Biochemist: The target is an archaeal NIPSNAP domain-containing protein, or perhaps one domain of it: MAMYMLYKTTAKSSKEMDDLRVQFQEIYKRHNVDIVGFWTNADAEKEFFYMSRYENEGDYKRKVEELHSDEEYKRLTSKVKEARMDFQSTRLIPKWVAE

The starting design is an 83-residue minibinder: NDESEDMTAEELEARILSLEDELEDLEFQLDMLQSVLSAAQKSPDANSPKGRRTIRLLKSMIASTKFEIAEVKAEIRRLKKKQ

Backbone model:
Amino acid sequence: MAMYMLYKTTAKSSKEMDDLRVQFQEIYKRHNVDIVGFWTNADAEKEFFYMSRYENEGDYKRKVEELHSDEEYKRLTSKVKEARMDFQSTRLIPKWVAE
Amino acid sequence: NDESEDMTAEELEARILSLEDELEDLEFQLDMLQSVLSAAQKSPDANSPKGRRTIRLLKSMIASTKFEIAEVKAEIRRLKKKQ
């Protein structure tokens, strides 16, 4: 059953965070991470959301391990941590087939 | 099946606290999903085929989360009557 991760980041600067987000796209692409969507809160421009989909928990763990070994991912993650005020995540496992 | 009839007072309290932690996580999850749904509905691609599929997915996750919250709340209430 598919597993989803949903992330919320509150940025110090919306422009800085969006520039960093763009740089993550190539990293996600080369590790075949399926990004369901990326959104900003229309009423709070500094709030960013994105969701990733994995075939199962094993797929998630493998891709997280790959990302943690990626030097550019580590470098950009350090920059994101300095650029954000808050970060939240939640794991979603659908109880039934959506779509 | 009422498993709380076999529990000590300490085990009952621990179970309730565990459920209250689960409830807090589910409420947080619901809040995040609702915020994302609002953002997705206001997105320029909300009416694209992919946007519509994503919104449908978010709505189903919200419904499932609300159902889980109701189940956990009911179980907490049931167990608290035994204290």

How does it sit?

Structural biologist: Two helices lie against the target's strands and C-terminal loop, covering its Tyr4, Leu6, Trp39, Phe49 and Leu92. All structures and outcomes here are computed predictions, untested by experiment.

Biochemist: The first step changes binder methionine 32, which lies against target Leu6, Tyr7, Lys8 and Thr90, to isoleucine. Does predicted affinity go up or down?

Structural biologist: Far down. The model finds no convincing placement. Branched isoleucine probably lacks methionine's flexible reach across the strands.

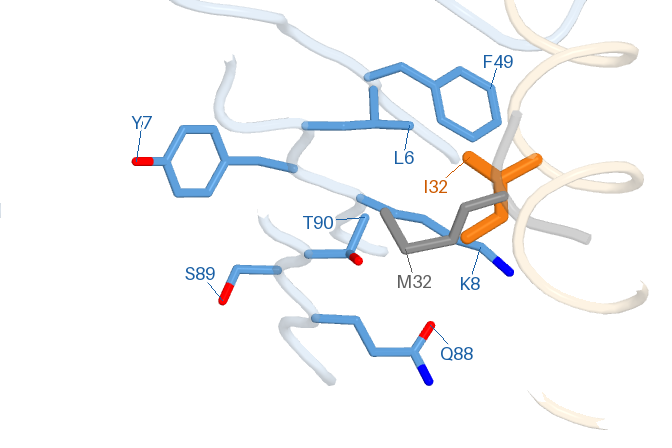
Methionine 32 to isoleucine near target Leu6, Lys8 and Thr90, with the old side chain gray, the new orange and target residues blue. Here and below, any dashes link polar atoms that lie close in one sampled model; the text follows the consensus of the predictions, so the two can differ.

Biochemist: Binder serine 18 has no lasting target contact. How does glutamate there affect the computed favourability of binding?

Structural biologist: Hardly at all. Glutamate also stays clear, though binder Met32 loses target Tyr7.

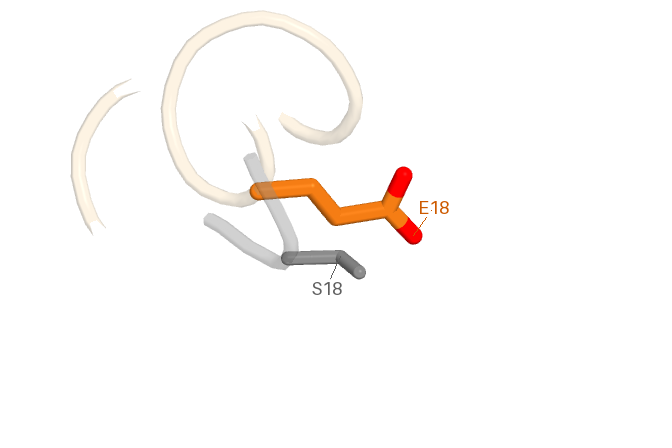
Serine 18 to glutamate, with no target residue nearby.

Biochemist: Binder arginine 52 is also off the interface. Claim: a lysine variant and the working design bind about equally. True or false?

Structural biologist: True, as predicted. Lysine preserves the charge and doesn't engage the target either.

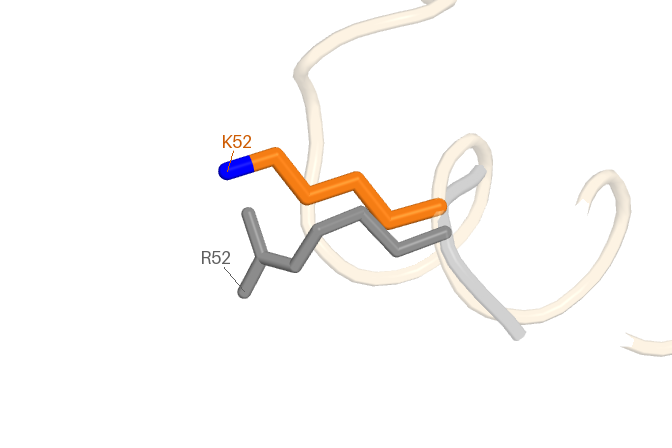
Arginine 52 to lysine, with no target residue nearby.

Biochemist: Binder arginine 56 hydrogen-bonds to the backbone of target Glu99. Would you keep or drop a glutamate variant?

Structural biologist: Either way; predicted binding doesn't shift. That bond and binder Met32's contact with target Lys8 disappear, so both seem dispensable.

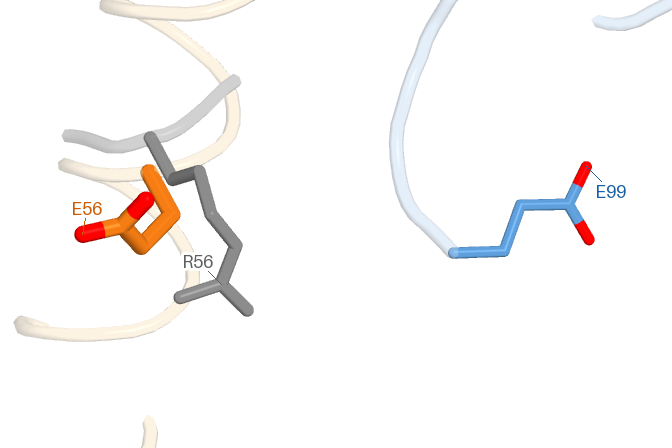
Arginine 56 to glutamate beside target Glu99.

Biochemist: Binder glutamate 68 forms a salt bridge with target Lys95. Which way does phenylalanine push modelled affinity?

Structural biologist: Neither, it seems. The ring rests on Lys95, and binder Gln29 reaches target Thr90, perhaps offsetting the lost bridge.

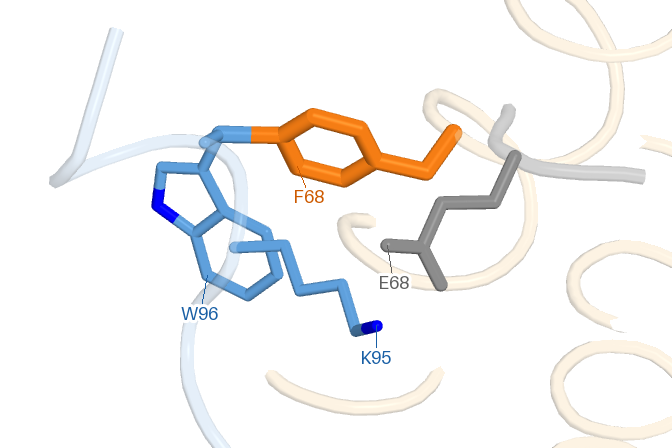
Glutamate 68 to phenylalanine near target Lys95 and Trp96.

Biochemist: Binder threonine 54 touches target Trp39. What does leucine do to predicted binding?

Structural biologist: It weakens sharply, leaving no reliable arrangement. There is probably too little room beside that ring.

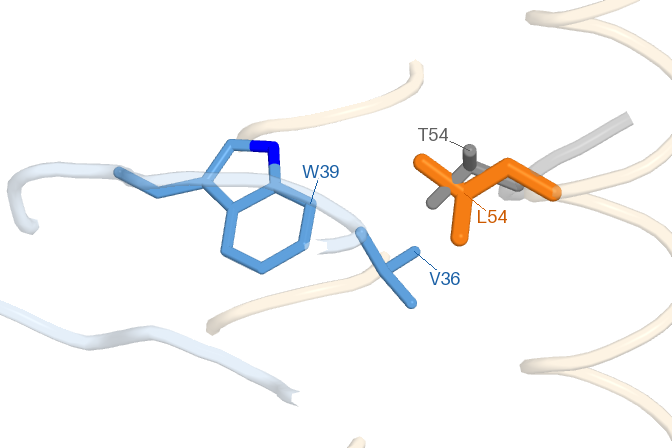
Threonine 54 to leucine near target Val36 and Trp39.

Biochemist: Binder phenylalanine 28 rests on target Gln88 and Thr90. True or false: an alanine variant binds about like the working design?

Structural biologist: True, in the model. Those contacts vanish, as does binder Met32's with target Tyr7. The ring apparently gains little from these polar neighbours.

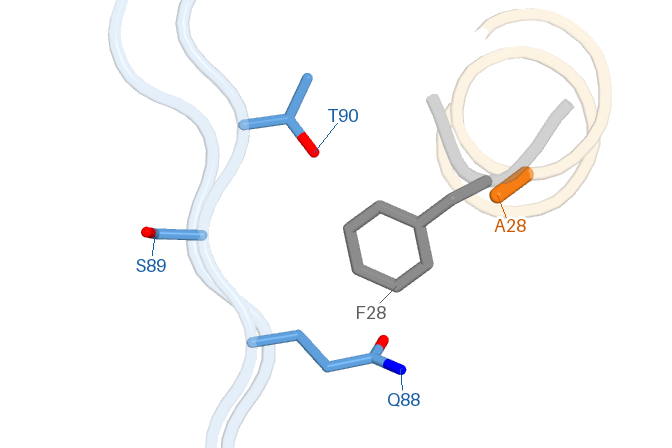
Phenylalanine 28 to alanine near target Gln88 and Thr90.

Biochemist: And the same phenylalanine 28 to valine: keep or drop?

Structural biologist: Either; expected binding holds steady. Valine only grazes target Gln88, again suggesting that bulk is optional here.

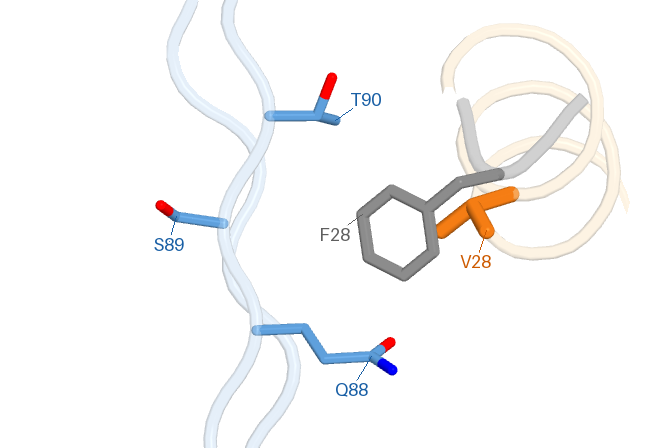
Phenylalanine 28 to valine near target Gln88 and Thr90.

Biochemist: Binder leucine 57 sits against target Tyr4. Does glutamate raise or lower predicted affinity?

Structural biologist: It lowers it greatly, and the binder's position becomes uncertain. Burying a charge in place of hydrophobic packing is probably costly.

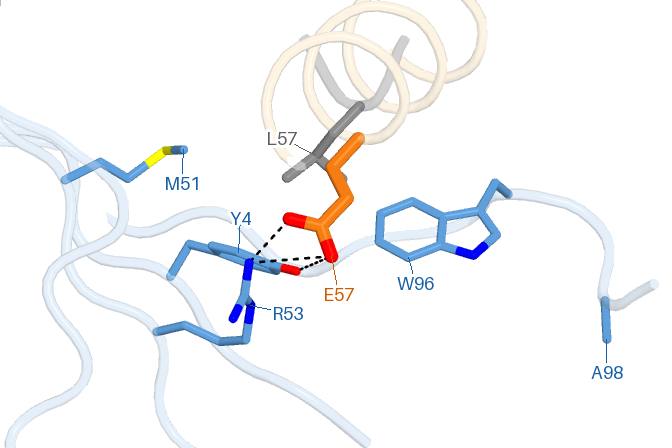
Leucine 57 to glutamate near target Tyr4, Met51 and Trp96.

Biochemist: Binder glutamate 10 makes no regular target contact. How does computed binding respond to lysine?

Structural biologist: It is essentially unaffected. The reversed charge also lies outside the interface.

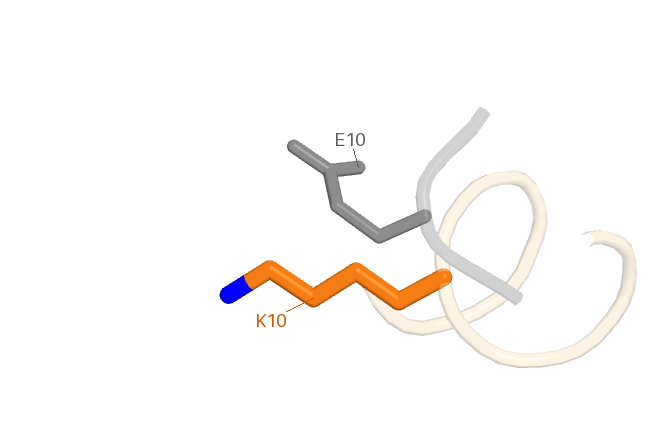
Glutamate 10 to lysine, with no target residue nearby.

Biochemist: Binder leucine 58 just brushes target Met51. Claim: a glutamate variant matches the working design.

Structural biologist: False; it is predicted to bind far worse, with no dependable complex. So light a contact doesn't explain that, but a charge might disturb the hydrophobic patch or the binder's own core.

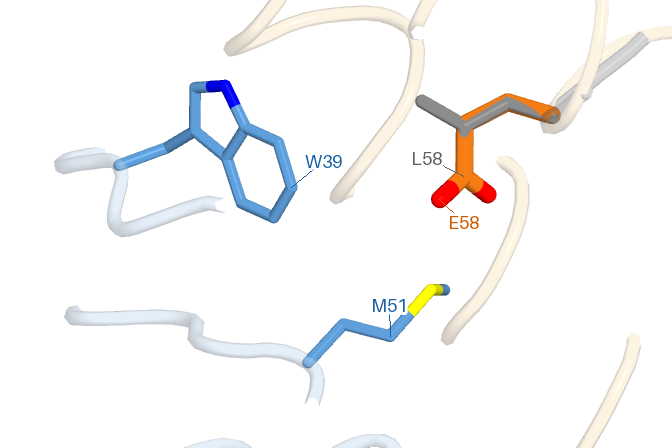
Leucine 58 to glutamate near target Trp39 and Met51, with the variant laid onto the earlier design's pose.

Biochemist: Back to binder phenylalanine 28, over target Gln88 and Thr90. Would you keep threonine there?

Structural biologist: Either way; predicted binding is similar. Threonine stays off the target, binder Thr54 gains target Val36, and binder Met32 loses target Tyr7. Position 28 seems tolerant, and the working design remains the starting one.

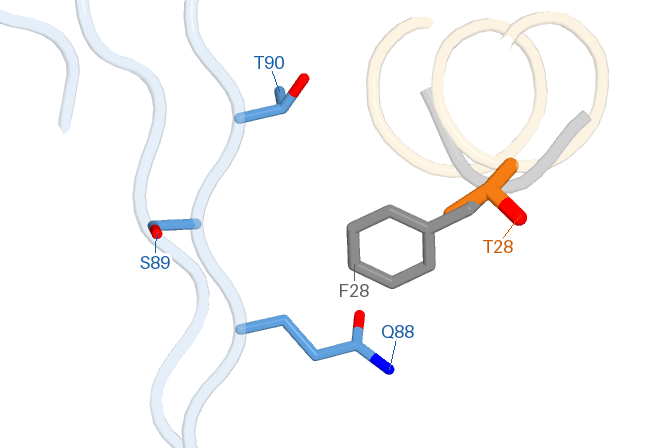
Phenylalanine 28 to threonine near target Gln88 and Thr90.

Biochemist: Binder alanine 40 touches target Trp39. With methionine, is modelled affinity up or down?

Structural biologist: Down. Methionine still meets Trp39, binder Gln29 hydrogen-bonds to target Thr90, and binder Met32 reaches target Phe49. But binder Lys42 loses target Ala42 and its salt bridge with target Asp43. The extra bulk may nudge that end of the helix away.

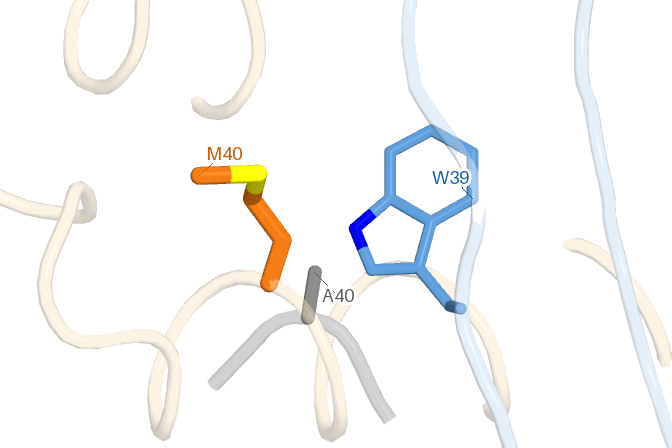
Alanine 40 to methionine beside target Trp39.

Biochemist: How does changing binder threonine 54, against target Trp39, to alanine affect predicted binding?

Structural biologist: It becomes far more favourable, and this becomes the working design. Alanine still touches Trp39, and binder Leu57 gains target Val36. Binder Arg53 forms a salt bridge with target Asp34, though it also approaches the like-charged target Arg53. Binder Phe28 loses target Gln88, and binder Met32 loses target Tyr7 and Lys8. The smaller side chain probably lets the second helix settle closer, which fits leucine's poor showing.

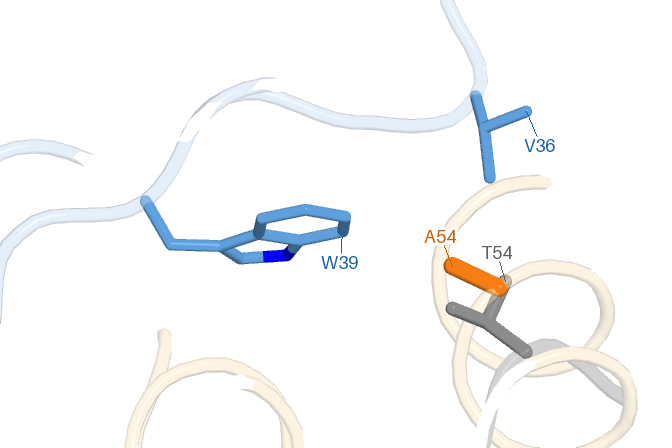
Threonine 54 to alanine near target Val36 and Trp39.

Biochemist: Binder leucine 58 now lies against target Trp39. True or false: an isoleucine variant binds about equally?

Structural biologist: False; it is predicted to bind better, and is carried forward with Ala54. Isoleucine keeps Trp39, binder Phe28 contacts target Gln88 and Thr90, and binder Gln29 gains Thr90. Binder Arg53 loses both its salt bridge and its like-charged neighbour. Unlike glutamate, isoleucine stays hydrophobic, and its shape may seat the helices better.

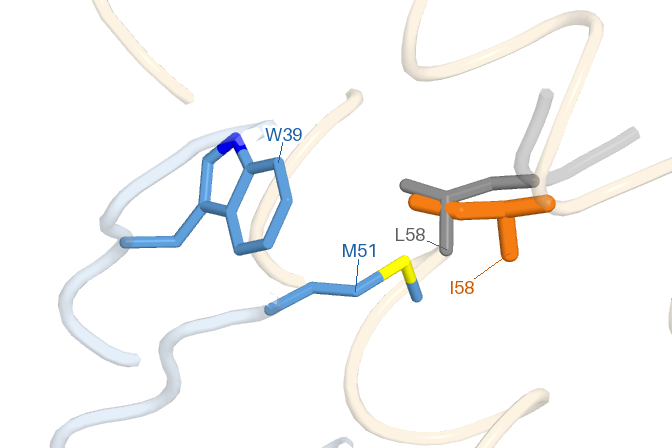
Leucine 58 to isoleucine near target Trp39 and Met51.

Biochemist: Binder alanine 39 rests on target Phe49. Keep or drop a glycine variant?

Structural biologist: Drop it; predicted binding suffers badly. Glycine loses Phe49 and only skims target Trp39, Thr40 and Ala42. Binder Phe28 and Gln29 lose target Thr90, and binder Met32 loses target Lys8. New contacts, from binder Lys50 to target Ile35's backbone and binder Met61 to target Leu92, don't compensate. Removing the methyl probably leaves a gap and loosens the helix.

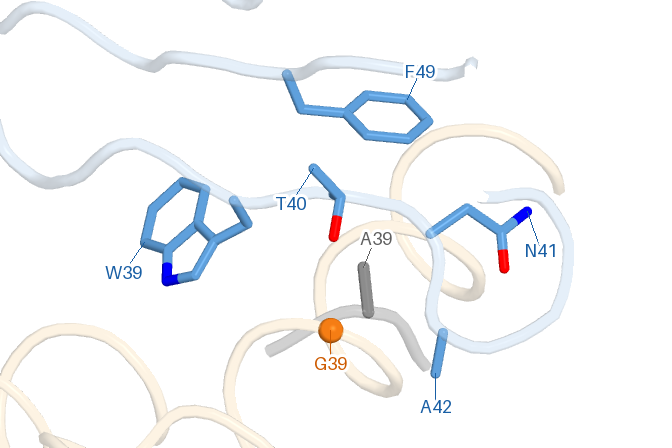
Alanine 39 to glycine near target Trp39, Ala42 and Phe49.

Biochemist: Which design comes out best?

Structural biologist: The one with two substitutions, threonine 54 to alanine and leucine 58 to isoleucine. It has a confidently modelled interface and is predicted to bind far better than the start: NDESEDMTAEELEARILSLEDELEDLEFQLDMLQSVLSAAQKSPDANSPKGRRAIRLIKSMIASTKFEIAEVKAEIRRLKKKQ

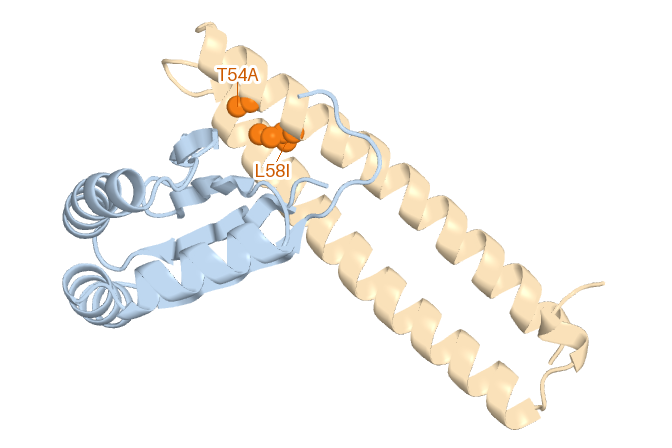
The final complex, with the target pale blue, the binder pale orange and the substituted side chains as orange spheres.

Biochemist: So what does this target want?

Structural biologist: The predictions favor a snug hydrophobic face. Around target Trp39 and Phe49, that means alanine at binder positions 39, 40 and 54, with isoleucine at 58. Flexible binder Met32 should span target Leu6 and Thr90, and binder Leu57 should cover target Tyr4. Binder Leu33, Val36 and Met61 complete the face, though they were never varied. Binder positions 10, 18, 28, 52, 56 and 68 tolerate the substitutions tried. Avoid bulk at 40 and 54, glycine at 39, isoleucine at 32, and negative charge at 57 or 58.